User: The target is a LysR family transcriptional regulator from Bacillales: MELRHLESFKVVCEQLHFTKAAELLNIAQPTLSQQIKALEDGIGTPLFDRMGKRIAITEAGHILYEQCIQIFRNLDYAHDAINDLRTMQRGKLVLGVLPCDLDELLTPVMIEFYQEFPNIFSGSIEK

The starting nanobody, numbered sequentially along its chain, is: QVQLQESGGGLVQPGGSLRLSCAASGTDSKFDFAGWYRQAPGKERELVASIFPGDGKQYAESVEGRFTISRDNVKNTLYLQMNSLKPEDTAMYYCRDGTTMSWGQGTQVTVSS

Folding the sequences together gives this model.
Amino acid sequence: MELRHLESFKVVCEQLHFTKAAELLNIAQPTLSQQIKALEDGIGTPLFDRMGKRIAITEAGHILYEQCIQIFRNLDYAHDAINDLRTMQRGKLVLGVLPCDLDELLTPVMIEFYQEFPNIFSGSIEK
Amino acid sequence: QVQLQESGGGLVQPGGSLRLSCAASGTDSKFDFAGWYRQAPGKERELVASIFPGDGKQYAESVEGRFTISRDNVKNTLYLQMNSLKPEDTAMYYCRDGTTMSWGQGTQVTVSS
């Protein structure tokens, strides 16, 4: 069970349409179908039923989708927490140098720095 | 803790209508992924309707065309409009919030002459 296949499964559930899901994932529809089949084979039961022109999610599919929500929320939490830690450390180092030793050079250097790297503090802007 | 409270069940004649509601408290959940399930006496619980992020909806074959799931994000409430009710629809109906993995206590629907 791979995260890429779980991501594809999640998008198919939300769209209930293989072609639209493939477009959102920026992959070919046969590739998406193979990823879903691999996931179903690994679990040992179908996650979708075909009902003529419609796609329905099986009971197993509903169970997996609930878990996918939690898995990707946890990954987002980890990403945000790690970014917050790095942004705090980076901002702390920059501010810690500024008040002590570089008053006369601070304003021109900071203006030039922000002009070249406008996104360096995109996660947090403090002091 | 999330608490879900169903309401709107009752006794109705065949062909009648009911609207079930499920109110959530203790969370900011907007019922982004949610559903209605039912359990008749002596039967396994079954999915009746589900609603997904982006407003995709799925219905059991036995209720398609008769039931409509919807949600109100402002009121934090999930709905099931049930039309053209049949005796086979008699069951305890439960709401499920798939985001918090929570169940309601259930509301009884009885379709009888």

All structures and binding effects here are inferred by computation, not observed.

What does F52Q in the binder's CDR2 do?

Advisor: The variant ranks far lower. Phe52 rests against the target's Cys13, Ile57 and Tyr65, and with glutamine no reliable pose emerges. A polar amide probably suits this largely hydrophobic patch poorly.

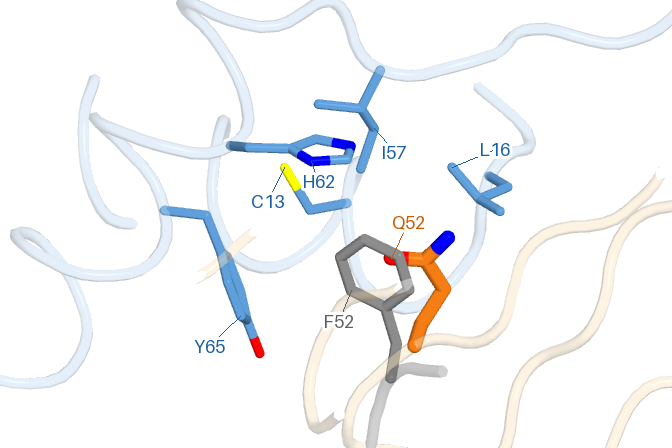
F52Q is shown with the old side chain gray, the new one orange, and target residues including Cys13, Ile57 and Tyr65 blue. Dashes in these pictures mark polar contacts in a single prediction; the text goes by what most predictions agree on, which may be fewer bonds.

User: And T99E, in CDR3?

Advisor: Predicted binding is essentially unchanged, so the parent stays. Both residues hydrogen-bond to target Gln70 through their backbone, which may explain the tolerance. Glutamate also touches target Ile69, without evident benefit.

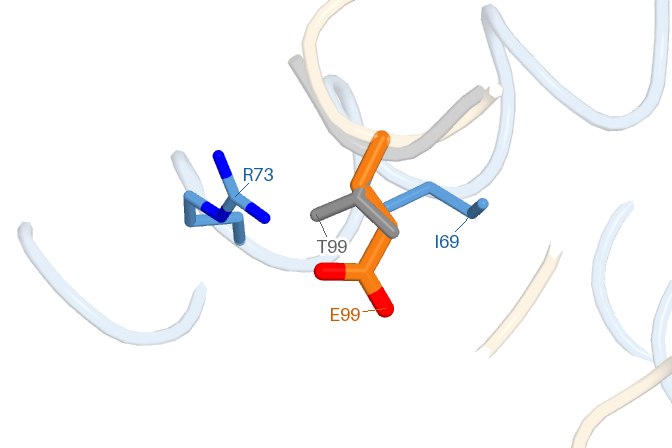
T99E appears beside target Ile69 and Arg73.

User: What about F52I/R96N, spanning CDR2 and CDR3?

Advisor: The calculation strongly disfavors it. The binder gives up both the Phe52 ring and Arg96's salt bridge to target Glu66, and its placement becomes uncertain. Either loss could be responsible.

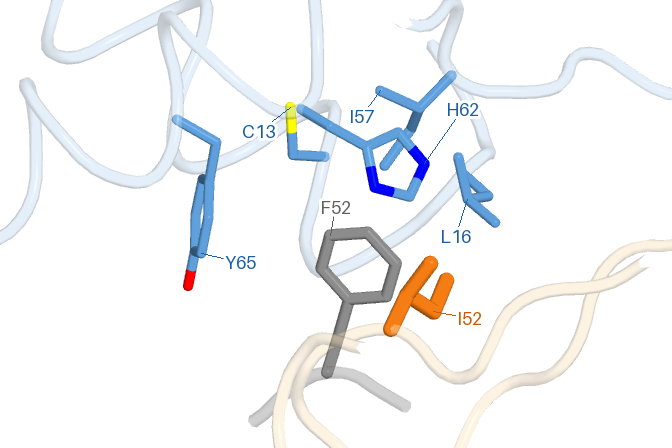
F52I is drawn near target Cys13, Ile57 and Tyr65.

User: How does F33L in CDR1 fare?

Advisor: It is a much poorer predicted binder. Phe33 lies against His62, Tyr65, Glu66 and Ile69 on a target helix. Branched leucine may fit that surface less well than a flat ring, though there is no dependable pose to confirm this.

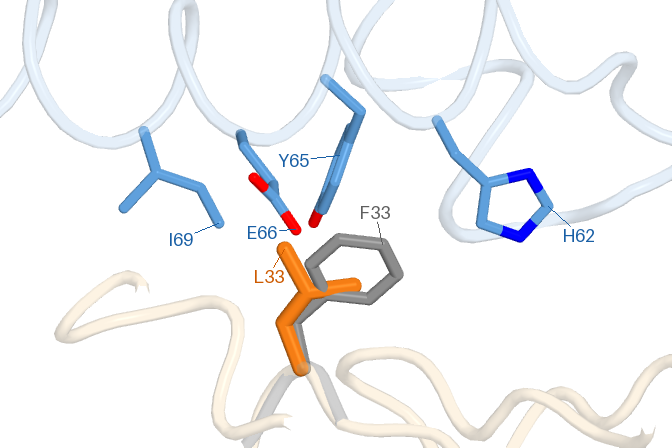
F33L is overlaid on the parent's pose, by target His62, Tyr65, Glu66 and Ile69.

User: What happens with F52L?

Advisor: Predicted binding is reduced, and the binding geometry is unresolved. Leucine keeps the position nonpolar, so the patch around target Ile57 and Tyr65 seems to prefer an aromatic ring's size and shape as well.

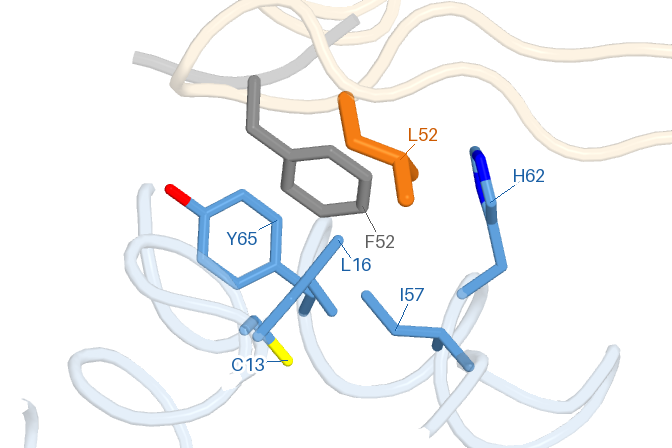
F52L sits among target residues including Leu16, Ile57 and Tyr65.

User: And G56N, also in CDR2?

Advisor: This variant ranks higher and becomes the parent. Gly56 has no consistent contact with the target, whereas Asn56 hydrogen-bonds to the backbone of target Glu14. The short amide plausibly gives the loop an additional anchor.

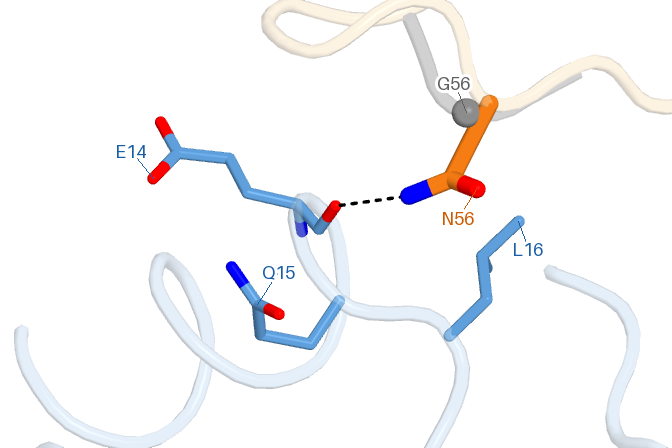
G56N is shown with target Glu14, Gln15 and Leu16.

User: What does G98N do in CDR3?

Advisor: Predicted binding is sharply reduced. Gly98 only grazes target Glu66 and Ile69, and the variant cannot be placed reliably. Asparagine may fit poorly in these surroundings, but the contacts do not establish why.

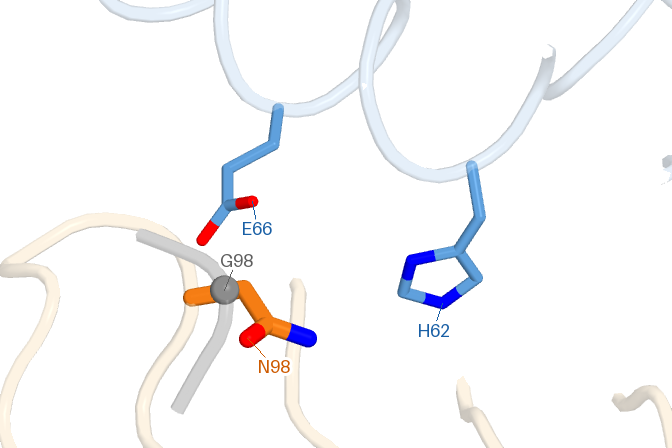
G98N appears near target His62 and Glu66.

User: How about G98Y/M101S, both in CDR3?

Advisor: The pair ranks far below the parent. It adds a large ring at position 98 and removes the methionine lying against target Glu66 and Gln70. With no trustworthy pose, crowding in this parent and lost packing are both possible explanations.

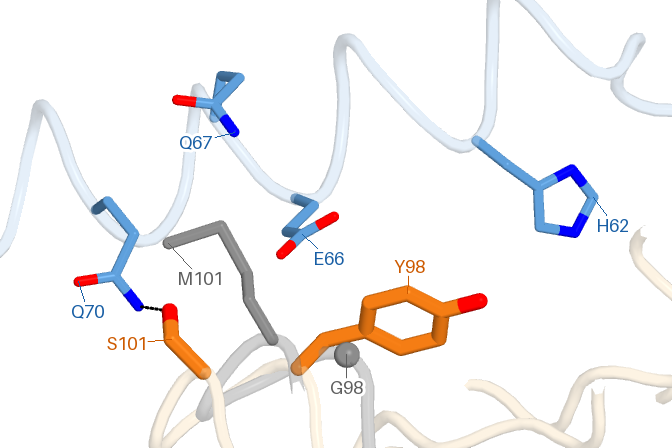
G98Y/M101S is drawn with target His62, Glu66, Gln67 and Gln70.

User: And Q58H/M101Y, in CDR2 and CDR3?

Advisor: It is heavily disfavored by the calculation. In the parent, Gln58 lies along Ala56 and Ile57 of a target strand and hydrogen-bonds to the latter's backbone, while Met101 meets the helix. Rings may be unable to mimic these flexible chains, but the pose is uncertain and neither substitution is isolated.

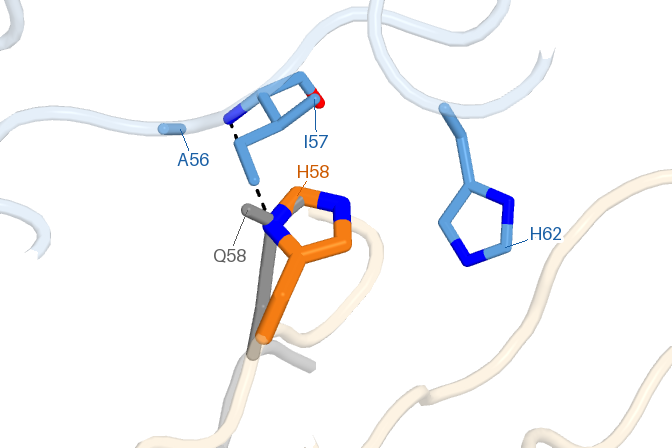
Q58H is shown beside target Ala56, Ile57 and His62.

User: What comes of F33S/M101Q?

Advisor: This is a better predicted binder, and both substitutions join G56N in the parent. Ser33 trades phenylalanine's broad coverage for a hydrogen bond and contact with target Tyr65. Gln101 still touches target Glu66, gives up Gln70, and hydrogen-bonds to the target's Glu66 backbone and Gln67. Polar groups may suit this partly polar helix, although neither substitution can take sole credit.

Elsewhere, binder Phe52 gains target Leu16 and loses Cys13, binder Thr99 reaches target Arg73, and binder Ser50 loses its hydrogen bond to target His62.

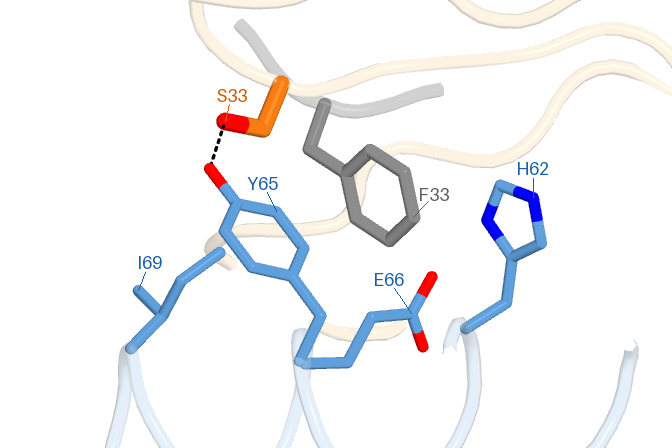
F33S appears with target His62, Tyr65, Glu66 and Ile69.

User: What is the effect of T99S?

Advisor: The variant ranks lower. Thr99 leans on target Arg73 and bonds through its backbone to target Gln70. Serine loses that packing and its backbone bond moves to Arg73, while binder Arg96 gains packing against target Glu66. Threonine's methyl group may help seat the loop.

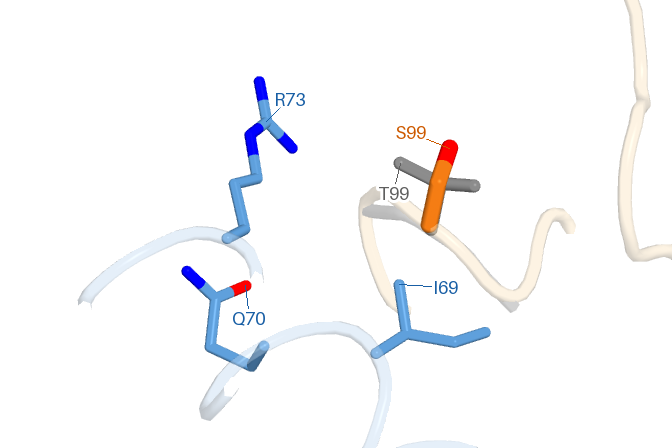
T99S is drawn near target Ile69, Gln70 and Arg73.

User: And R96K?

Advisor: Predicted binding is greatly reduced, with no convincing pose. Lysine retains the positive charge, so the salt bridge to target Glu66 probably depends on arginine's longer reach or its several hydrogen-bond donors.

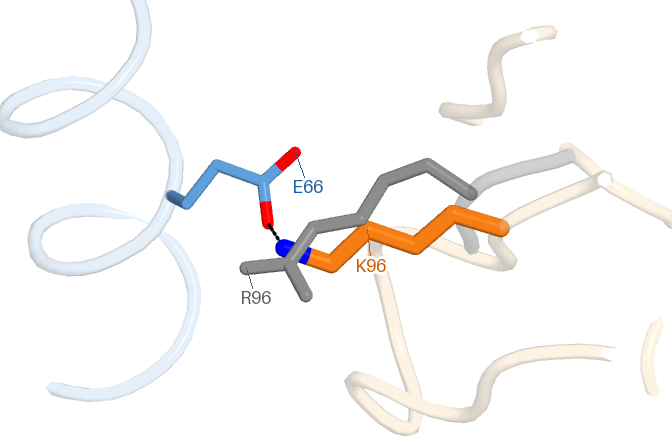
R96K is shown next to target Glu66.

User: How does N56L compare with the parent?

Advisor: It is a far poorer predicted binder. Leucine resembles asparagine in size, but its side chain cannot hydrogen-bond to the backbone of target Glu14. That is a likely cause, although the new contacts cannot be determined.

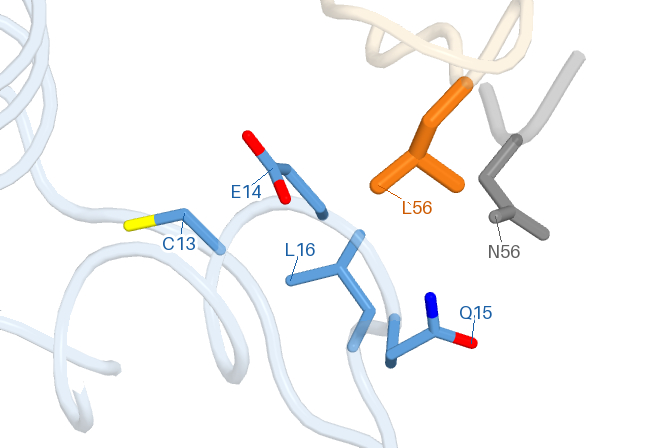
N56L appears alongside target Cys13, Glu14, Gln15 and Leu16.

User: What about F52L/Q58L?

Advisor: It ranks much lower. The binder loses the ring touching target Glu14, Leu16, Ile57 and Tyr65, plus the amide at the target strand, and no clear pose results. F52L alone is unfavorable in the starting design, but the share due to Q58L is unknown.

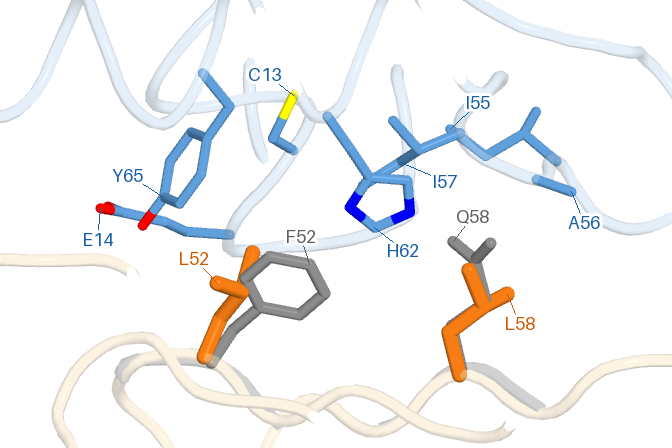
F52L/Q58L is overlaid on the parent's pose, near target Glu14, Ala56, Ile57 and Tyr65.

User: And R96N by itself?

Advisor: The calculation strongly disfavors this variant and cannot position it confidently. Short, neutral asparagine cannot form a salt bridge with target Glu66. Together with R96K, this suggests that both charge and geometry matter.

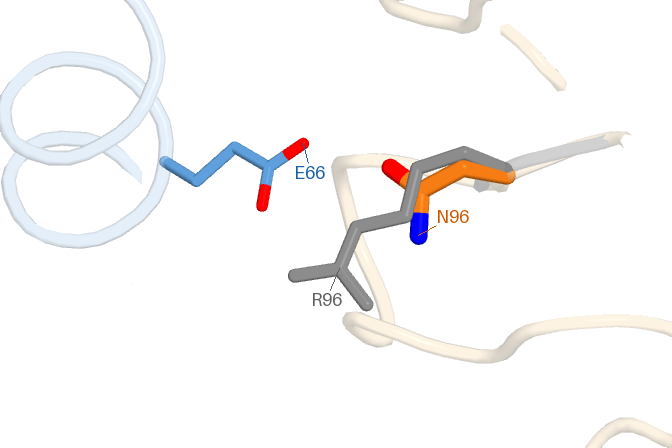
R96N is superimposed on the parent's pose beside target Glu66.

User: What does G98Y do by itself?

Advisor: Predicted binding is greatly improved, and the substitution is kept. Where glycine hardly reaches the helix, Tyr98 lies against target His62, Tyr65 and Glu66. Binder Ser50 regains its hydrogen bond to His62 and binder Arg96 adds packing against Glu66, while framework Leu47 loses contact with His62.

Tyr98 covers much of the surface that Phe33 occupies in the starting design, so F33S may make room for it. That could explain the contrast with G98Y/M101S, which retains Phe33, but position 101 also differs.

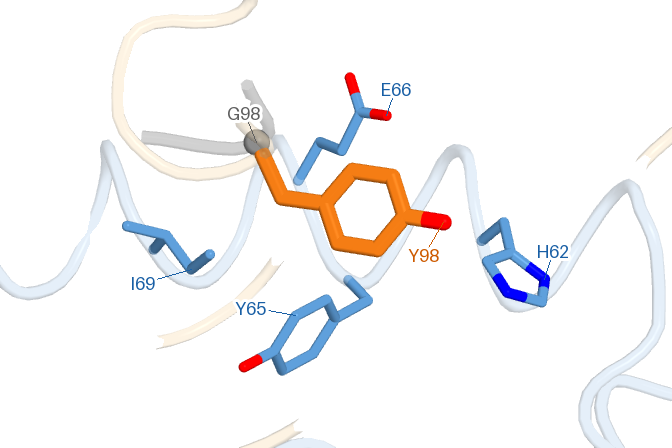
G98Y is shown with target His62, Tyr65, Glu66 and Ile69.

User: Which design is best overall?

Advisor: The F33S/G56N/G98Y/M101Q variant, which ranks far higher than the start: QVQLQESGGGLVQPGGSLRLSCAASGTDSKFDSAGWYRQAPGKERELVASIFPGDNKQYAESVEGRFTISRDNVKNTLYLQMNSLKPEDTAMYYCRDYTTQSWGQGTQVTVSS

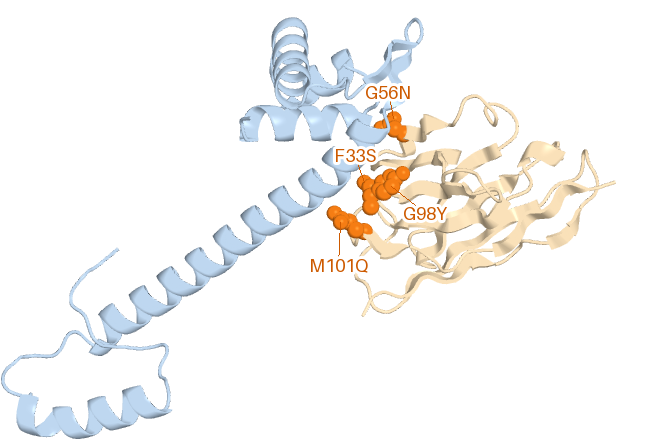
The final complex shows the target in pale blue and the binder in pale orange, with side chains that differ from the start as orange spheres.

User: What does this target want from a binder?

Advisor: The predictions favor two aromatic anchors: Phe52 against target Leu16, Ile57 and Tyr65, and Tyr98 against the target helix at His62, Tyr65 and Glu66. Tyr98 is favored alongside small, polar Ser33 and Gln101, so these positions are best considered together.

Around the rings, the preferred design has amides that hydrogen-bond to the target's backbone: binder Asn56 to Glu14, Gln58 to Ile57, and Gln101 to Glu66. Only Asn56 is supported by single substitutions. Arginine is favored at 96 for its salt bridge to target Glu66. Framework Glu64 also pairs with target Arg54, though its importance is untested. Position 99 accepts threonine or, in the starting design, glutamate.

The predictions argue against nonaromatic replacements at 52, leucine at 33 or 56, lysine or asparagine at 96, and serine at 99. Both variants that enlarge position 98 while keeping Phe33 also rank far lower, so a substitution disfavored in one setting can merit another try once its neighbors change.